Side-chain replacements in a nanobody against RimM

The starting design was a nanobody (VHH) that sat with all three CDR loops against ribosome maturation factor RimM from Acidobacterium capsulatum. Nothing was measured in a laboratory: every structure and every effect was a computed prediction.

Target sequence: MPTSPWVTLAHIVRPQGRRGEVIAELLTDFPEKFAERRHVFLTRDAASDAAPREMELAGYRLAQNRVVLHFAGIDSIDAAEMLRGLDVVIPESERAPLDQDAAYISDLIGCDVWDEAAGQRVGIVQDVDRQASHVDLLVVDCENGQRAEIPFVKAFLVKLDTTGKRITMRLPEGLLEINASTATAREPRARRTRKRGLRKPITGADATPPDSQ

Starting nanobody: QVQLVETGGGLVQPGGSLRLSCTASGFIFILYAMRWVRQAPGKGLEWLSGIAAFTGYTTYADSVKGRFTISRDNAKNTLYLQMNSLQPDDTAVYFCAASPDNWPYLDPDDIENDYWGQGTQVTVSS

Structure prediction before any mutation:
Amino acid sequence: MPTSPWVTLAHIVRPQGRRGEVIAELLTDFPEKFAERRHVFLTRDAASDAAPREMELAGYRLAQNRVVLHFAGIDSIDAAEMLRGLDVVIPESERAPLDQDAAYISDLIGCDVWDEAAGQRVGIVQDVDRQASHVDLLVVDCENGQRAEIPFVKAFLVKLDTTGKRITMRLPEGLLEINASTATAREPRARRTRKRGLRKPITGADATPPDSQ
Amino acid sequence: QVQLVETGGGLVQPGGSLRLSCTASGFIFILYAMRWVRQAPGKGLEWLSGIAAFTGYTTYADSVKGRFTISRDNAKNTLYLQMNSLQPDDTAVYFCAASPDNWPYLDPDDIENDYWGQGTQVTVSS
């Protein structure tokens, strides 16, 4: 119980869809971290299971307080049914400090962001935006007077030193330029539901039922 | 301004190969799962392939598995589709689409909620 080597991320409720997907109830406050995980583990009872089964994560999709998951090798409704009632877990050692509560956010504010790829200082974190994207965005005031929004994900993170107030990252080429111009634009949930005429109509798309295969 | 631009389409003989590209701008490309979808004349949309963000996990429709290869170059904000052993029934307009949910498949809600390119024509004919 208090000493479990496993952290539970979700609980599988039932099969969903035709490809062997499952729908699960979220038990983590950081469901966006699924994006960074290649492997997770399945178990019926993390407290008593000595060897949870490793699974490769093919994809995830958030839906309100649930997540749809697809595991490699689980390719039918019958196979997905075997997963009903299992917990999706990760080893405690893979639980990064970044997955913590509001105190974690306050620890990031004021940190200096360094881009190791460019060998340059980016700026100081002023805020963390948790609503504009499916991942947390560092809102950074840059030395050039611009404001950048930087995805705070393990894929970009080299070193986090909140005591020394420094975040070392390796950013993709061009990220700061693109993000500075589009940081507030069209956050998928808010922007996609507004039904303005700016979305490009795909001719024929509205006549096509979802592909069952 | 969000933009996806497909290139590389054209006329090819049966058995031939083409490589499609899709260049993205106006959003943070590495955060998105990407998809290739096609529409043959008079037909609906057919999902062909997807590639997940970060992990790069790839998946394919049975109709193209073994012939088509999806890949991405995150440094160039570009998605690719290598198409081999093309046949006349591969003739279609090919689209790329971007999913913010890290979901490499195409489901009903994605048609209205994804970012889409303009498409590029592929014609396989002798």
């Amino acid at each position: 119980m208090p000493t479990s080597p496993w952290v539970t991320l979700a609980h599988i409720v039932r099969p969903q869809g035709r490809r062997g997907e499952v729908i699960a109830e979220l038990l983590t406050d950081f469901p966006e971290k699924f994006a960074e995980r290649r492997h997770v583990f399945l178990t019926r009872d993390a407290a008593s299971d000595a060897a949870p089964r490793e699974m490769e994560l093919a994809g995830y999709r958030l839906a309100q307080n649930r997540v749809v998951l697809h595991f490699a090798g689980i390719d039918s409704i019958d196979a997905a049914e075997m997963l009903r009632g299992l917990d999706v877990v990760i080893p405690e050692s893979e639980r990064a400090p970044l997955d913590q509560d509001a105190a974690y956010i306050s620890d990031l504010i004021g940190c200096d962001v360094w881009d190791e790829a460019a060998g340059q200082r980016v700026g100081i974190v002023q805020d963390v935006d948790r609503q504009a994207s499916h991942v947390d965005l560092l809102v950074v005031d840059c030395e050039n007077g611009q404001r950048a929004e930087i995805p705070f994900v393990k894929a970009f993170l080299v070193k986090l030193d909140t005591t020394g107030k420094r975040i070392t990252m390796r950013l993709p080429e061009g990220l700061l330029e693109i993000n500075a111009s589009t940081a507030t634009a069209r956050e998928p949930r808010a922007r996609r539901t507004r039904k303005r005429g700016l979305r490009k109509p795909i001719t024929g798309a509205d006549a096509t039922p979802p592909d069952s295969q | 301004q969000v933009q996806l631009v497909e290139t590389g389409g054209g006329l090819v003989q049966p058995g031939g190969s083409l490589r499609l590209s899709c260049t993205a701008s106006g959003f943070i490309f590495i955060l998105y799962a990407m998809r290739w979808v096609r529409q043959a004349p008079g037909k609906g949309l057919e999902w062909l392939s997807g590639i997940a963000a970060f992990t790069g996990y790839t998946t394919y429709a049975d109709s193209v598995k073994g012939r088509f290869t999806i890949s991405r170059d995150n440094a160039k904000n570009t998605l690719y589709l290598q198409m081999n052993s093309l046949q006349p029934d591969d003739t279609a307009v090919y689209f790329c689409a971007a999913s913010p949910d890290n979901w490499p498949y195409l489901d009903p809600d994605d048609i209205e909620n994804d970012y889409w390119g303009q498409g590029t024509q592929v014609t396989v004919s002798s």

Residues were numbered sequentially along each chain, without an antibody numbering scheme. In CDR1, Ile28, Ile30 and Leu31 lay against a target patch that included Val135, Pro151, Phe156 and Asn179. In CDR2, Phe54 touched the target's Ala35 and Val153, while Tyr57 reached a target strand. CDR3 placed Trp103 across the target's Gly59, Tyr60, Arg61 and Val68, set Tyr105 against target His70, and gathered Asp101, Asp107 and Asp110 around target Arg61. Each mutant was made from, and compared with, the best design so far, called the template.

The first mutant carried L31I in CDR1. Leu31 rested against the target's Val135 and Pro151, and its backbone formed a hydrogen bond with target His134. The replacement was predicted to improve binding greatly, and this mutant became the template. Ile31 kept the same partners, but the nanobody shifted: its Thr55 now touched target Glu36, its Asn102 touched target His134, and its Pro100 lost a backbone hydrogen bond to that histidine. Isoleucine is the same size as leucine but branches closer to the backbone, so a change in shape alone may have seated the loops better.

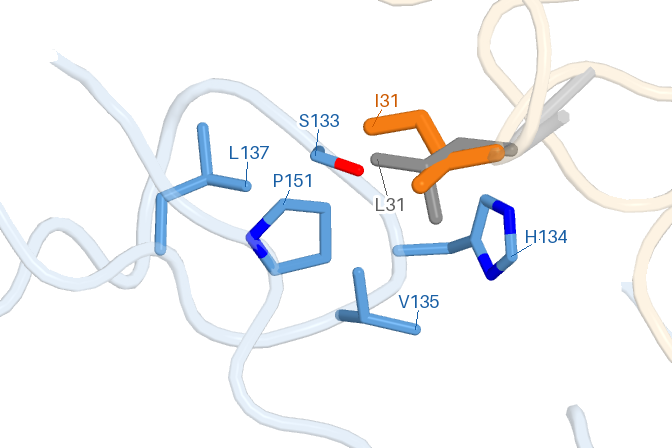
L31I, with the old side chain in gray, the new one in orange, and target residues including His134, Val135 and Pro151 in blue. Dashes in these pictures mark polar contacts in a single prediction; a bond that most other predictions lack is treated as absent in the text.

In CDR2, A53I enlarged an alanine that only grazed the target's Ala35. The predicted effect was strongly negative, and the template kept Ala53. The mutant could not be placed reliably on the target, so its contacts were unknown. One possibility was that the loop had no room for a bulky, branched side chain.

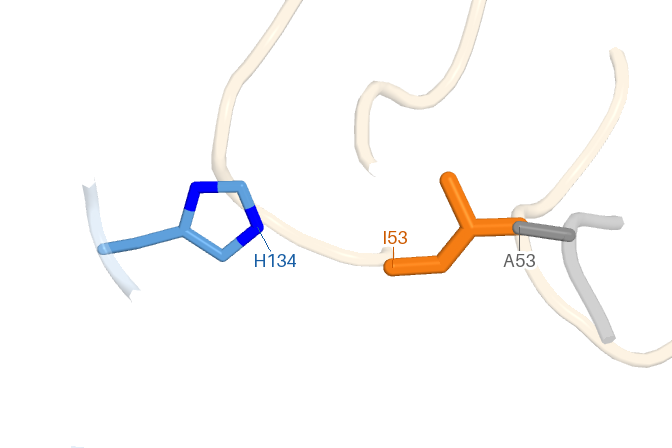
A53I, shown with the target's His134.

P100L replaced a CDR3 proline that made only marginal contact with target His134. This was predicted to impair binding severely, and the proline stayed. No dependable model of the complex emerged. The ring of proline restricts backbone rotation, so leucine may have loosened the stretch that presented the binder's Asp101 and Trp103.

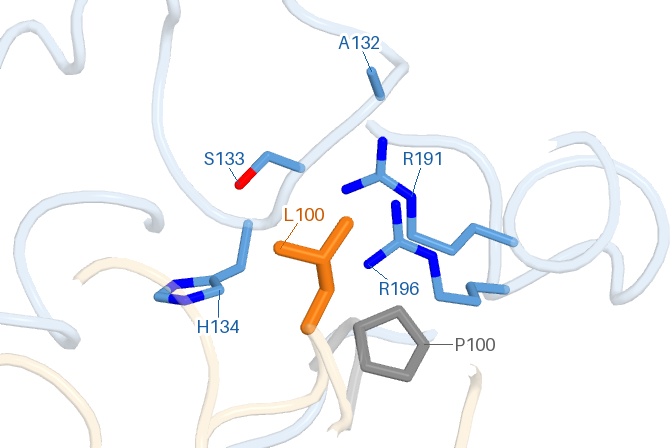
P100L laid onto the template's pose, with target residues including Ser133, His134 and Arg196.

P100D put a short acidic side chain in place of the same proline at the edge of target His134. The result was a large predicted loss, and the mutant was set aside. Its position on the target was uncertain. Since hydrophobic and charged replacements fared alike, the likelier cause was what both had removed, the proline ring.

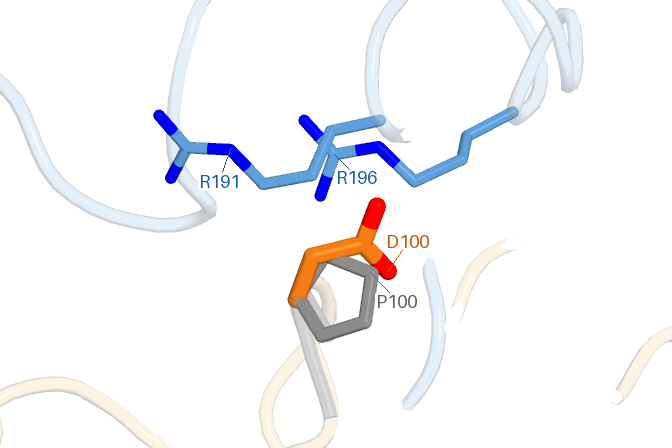
P100D superimposed on the template's pose, with the target's Arg191 and Arg196.

Y57F removed the hydroxyl from the CDR2 tyrosine that lay against the target's Glu56, Ala58 and Ala72. It was expected to hurt binding and was not carried forward. Phe57 touched the same residues in a shifted pose, so the contacts did not explain the loss. A polar tip may simply have suited a site beside a glutamate.

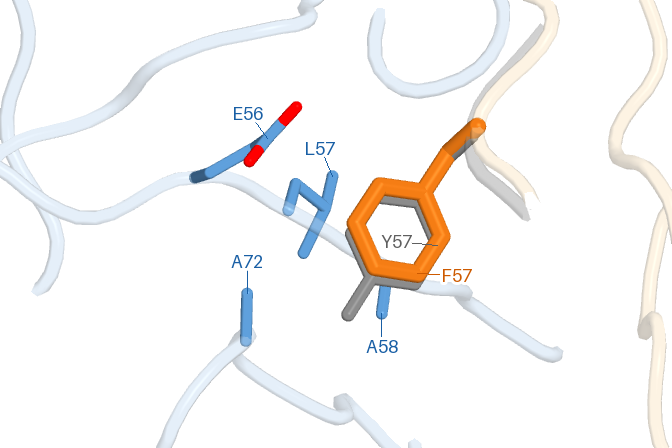
Y57F with the target's Glu56, Leu57, Ala58 and Ala72.

Y57G took away the whole side chain that covered target Glu56, Ala58 and Ala72. This was predicted to diminish binding sharply, and Tyr57 remained. The mutant had no well-defined placement. Glycine offers almost no packing surface and makes a loop more flexible, either of which could explain a larger penalty than that of phenylalanine.

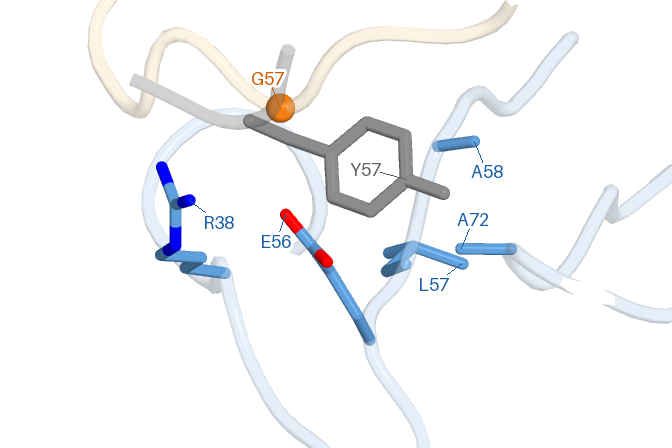
Y57G with target residues including Glu56, Ala58 and Ala72.

P100W introduced a large aromatic ring where the binder's proline had lightly brushed target His134. The predicted effect was strongly negative, leaving the template unchanged. No trustworthy contacts could be assigned. Extra surface evidently did not make up for the proline, which fitted the idea that this position shaped CDR3.

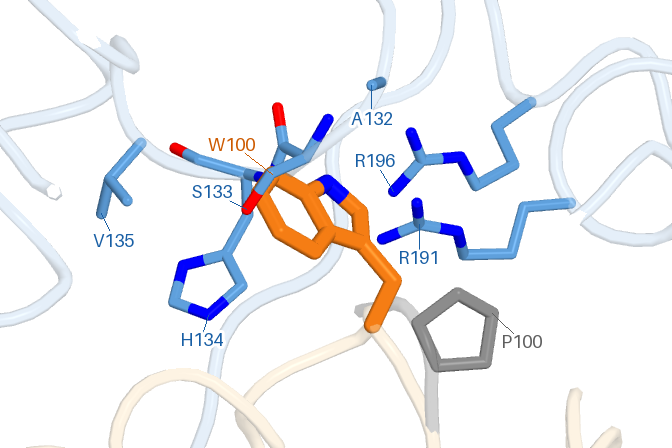
P100W laid onto the template's pose, with target residues including His134, Val135, Arg191 and Arg196.

Near the end of CDR3, D114A trimmed an aspartate that had no persistent contact with the target. It was predicted to boost binding, and the template now carried both Ile31 and Ala114. The alanine had no regular partner either, but the pose moved. The binder's Tyr32 and Asp101 came against target His134, and its Phe54 reached target Ala155, while its Ile28 left target Asn179 and its Asn102 left the histidine. The benefit was probably indirect, with a smaller, uncharged residue allowing the loops to settle differently.

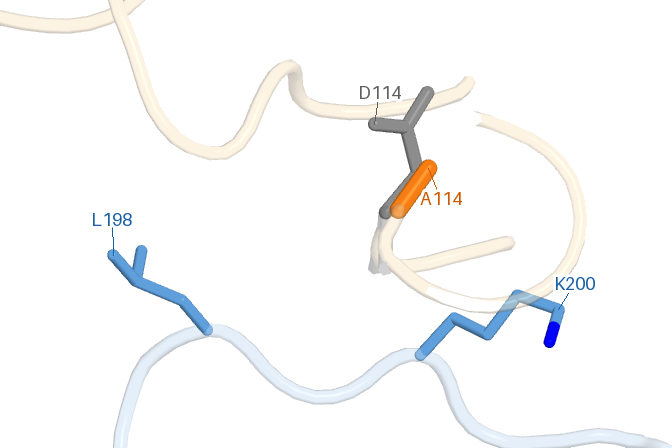
D114A with the earlier binder laid onto the new pose, alongside the target's Leu198 and Lys200.

A114E exchanged that alanine, which lacked a stable target partner, for a long acidic side chain. A large predicted loss followed, and Ala114 was retained. Glu114 found no lasting contact, and in the shifted pose the binder's Asp101 parted from target His134 and its Tyr115 from target Leu198. Added length or restored charge may have disturbed the packing of other CDR3 residues.

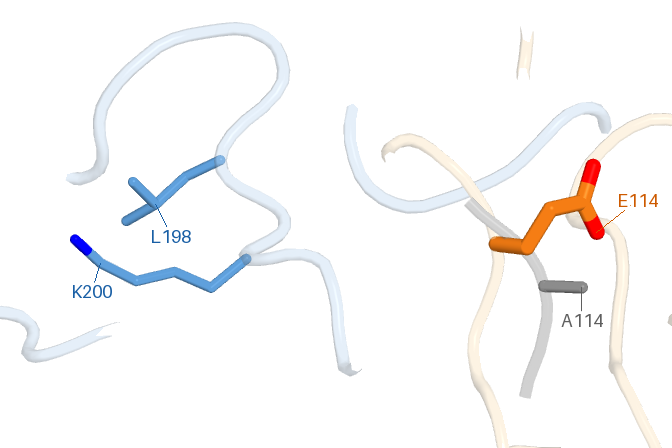
A114E with the target's Leu198 and Lys200.

A114Y placed a neutral aromatic residue at the same position, where alanine made no consistent contact. It was expected to hurt binding badly and was dropped. The complex could not be modelled with confidence. Because tyrosine carries no charge, size offered the simplest account of this position: alanine ranked above aspartate, glutamate and tyrosine, all of them larger.

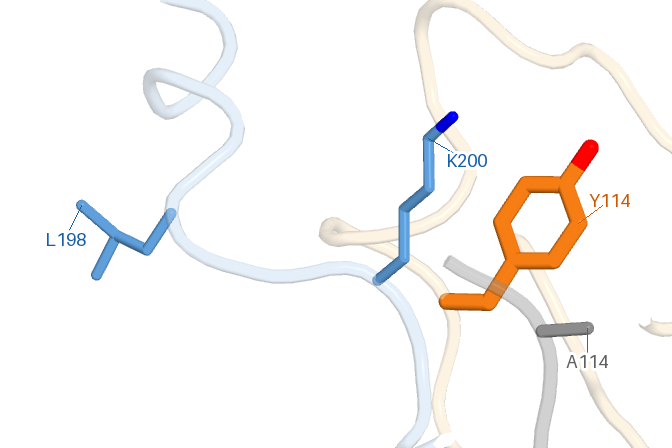
A114Y with the target's Leu198 and Lys200.

D110E lengthened, by one methylene group, a CDR3 aspartate that formed a salt bridge with target Arg61. The predicted effect was negative, so the template kept Asp110. Glu110 still made the bridge, but the nanobody moved. Its Tyr32 and Asp101 lost target His134, its Asn102 returned there, and its Phe54 lost target Ala155, reversing much of the rearrangement seen with D114A. Keeping the charge pair with a longer side chain apparently cost packing elsewhere.

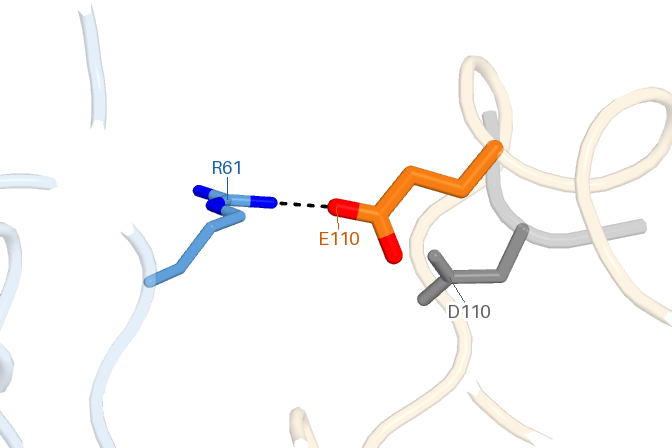
D110E with the target's Arg61.

D107Q substituted a neutral amide for the CDR3 aspartate that bridged the target's Arg19 and Arg61 while lying near the like charge of target Glu21. It was predicted to impair binding greatly and was not adopted. No reliable pose was obtained. The attraction to the arginines probably mattered more than any relief from the glutamate's repulsion, although the side chain's length had changed too.

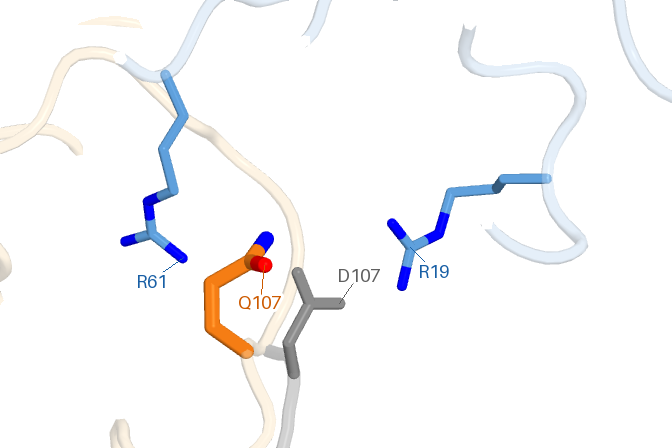
D107Q superimposed on the template's pose, with the target's Arg19 and Arg61.

Y105P replaced the CDR3 tyrosine that leaned on the target's Arg19 and His70 and hydrogen-bonded to the histidine. The predicted loss was large, and Tyr105 stayed. Where the mutant would sit remained unresolved. Proline could supply neither the aromatic face nor the hydroxyl, and it may also have bent the loop.

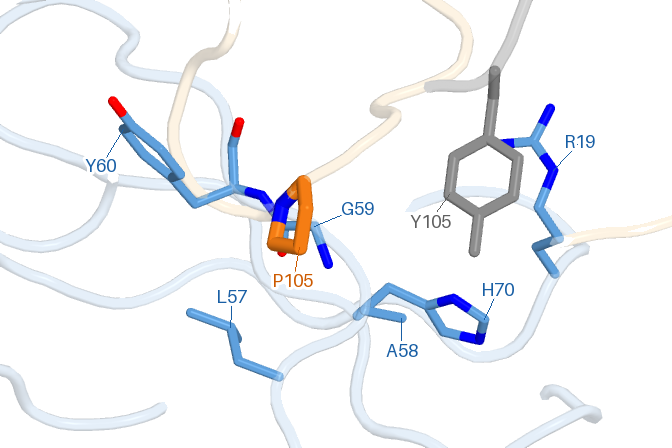
Y105P laid onto the template's pose, with target residues including Arg19, Tyr60 and His70.

Y105I put a branched hydrophobic residue in place of the same tyrosine, the partner of target Arg19 and His70. This too was predicted to diminish binding markedly, and the template stood. The model gave no settled arrangement. Isoleucine lacks proline's backbone ring, so the two results together pointed to the missing tyrosine side chain, without separating its packing from its hydrogen bond.

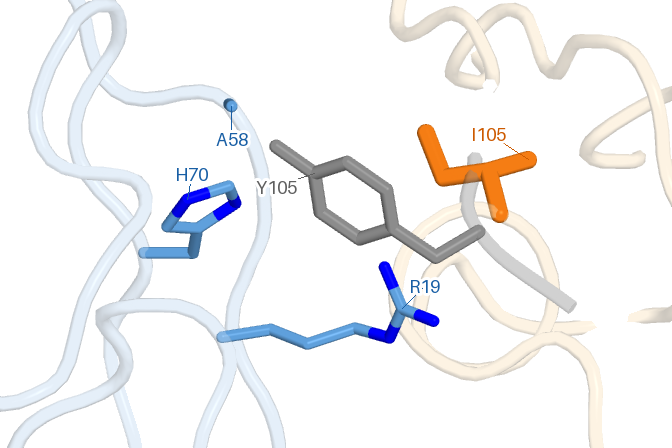
Y105I with the target's Arg19, Ala58 and His70.

A53S added a hydroxyl to the CDR2 alanine that just reached target Ala35. The predicted effect was strongly negative, and alanine was kept. With no credible pose, contacts could not explain so large a response to so small a change. Serine and isoleucine both exceed alanine in size, which suggested a tight space, and burying a hydroxyl may have added a cost.

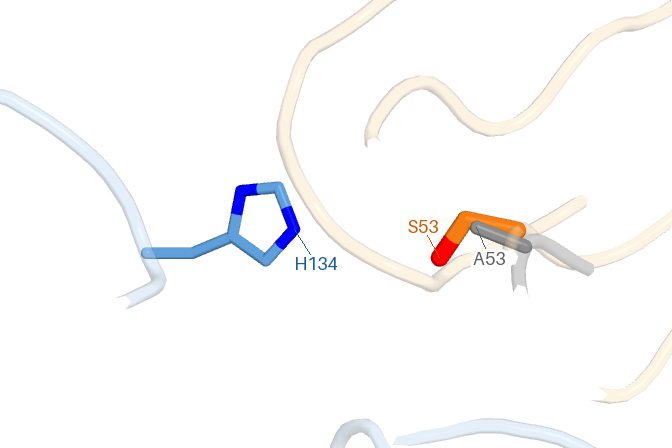
A53S superimposed on the template's pose, with the target's His134.

Y57I offered an aliphatic side chain where the binder's tyrosine spanned target Glu56, Ala58 and Ala72. It was expected to hurt binding severely and was discarded. Its docking was too uncertain to interpret. Phenylalanine had cost less than either isoleucine or glycine, so this surface seemed to call for a flat ring, beyond mere hydrophobicity.

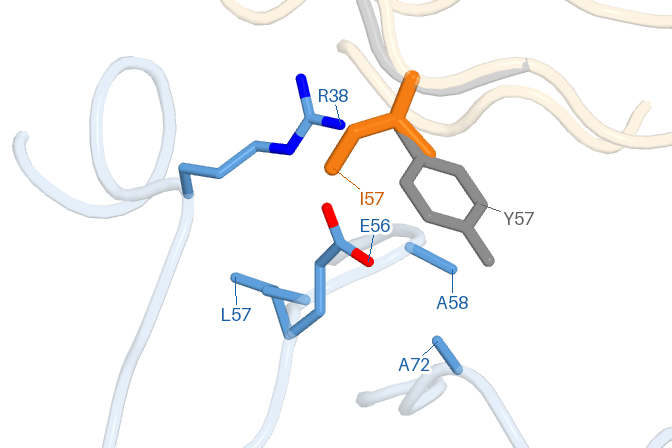
Y57I laid onto the template's pose, with target residues including Glu56, Ala58 and Ala72.

E112L exchanged a CDR3 glutamate lying against target Lys200 for a hydrophobic residue of similar size. The outcome was a large predicted loss, and Glu112 remained. The mutant's interface could not be defined. An acidic side chain may have suited this basic stretch of target loop, even though the template showed no salt bridge from that glutamate.

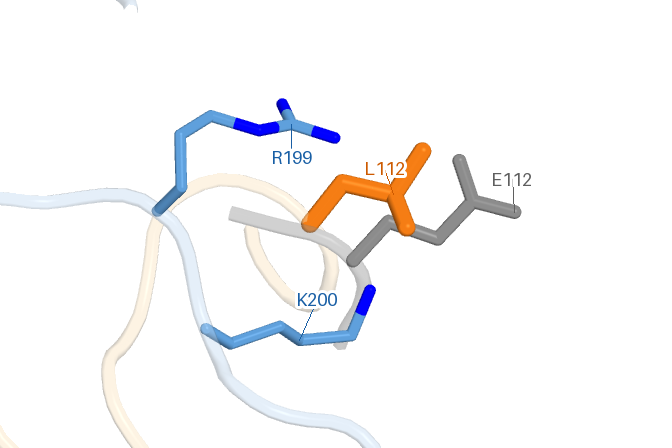
E112L superimposed on the template's pose, with the target's Arg199 and Lys200.

The best design overall carried L31I and D114A. Its interface was modelled with confidence, and it showed a large predicted gain over the start.

Final nanobody: QVQLVETGGGLVQPGGSLRLSCTASGFIFIIYAMRWVRQAPGKGLEWLSGIAAFTGYTTYADSVKGRFTISRDNAKNTLYLQMNSLQPDDTAVYFCAASPDNWPYLDPDDIENAYWGQGTQVTVSS

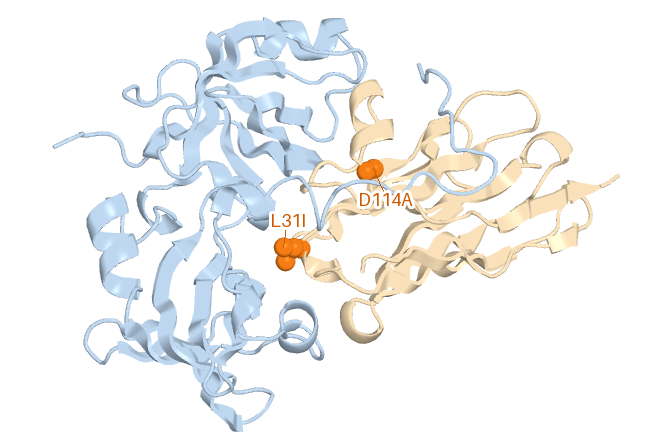
The whole final complex, with the target in pale blue, the binder in pale orange, and the side chains changed by L31I and D114A as orange spheres.

Taken together, the predictions favored a binder that met the target's arginines with acids and its strands with aromatic rings. The binder's Asp101, Asp107 and Asp110 paired with target Arg61, and Asp107 also with target Arg19. Its Tyr57, Trp103 and Tyr105 covered the strand surface around target Ala58, Tyr60 and His70, with tyrosine preferred over everything tried at 57 and 105. Hydrophobic binder residues served the patch around target Pro151, Val153 and Phe156: Ile28, Ile30, Phe54 and Ile31, the last favored over leucine. The roles of Ile28, Ile30, Phe54, Asp101 and Trp103 rested on modelled contacts alone, since none was replaced.

The predictions also favored particular binder residues where there was little or no contact, namely alanine at 53 and 114 and proline at 100. They argued against enlarging either alanine, replacing that proline, removing the rings at 57 or 105, neutralizing Asp107 or Glu112, and lengthening Asp110, even when its salt bridge survived.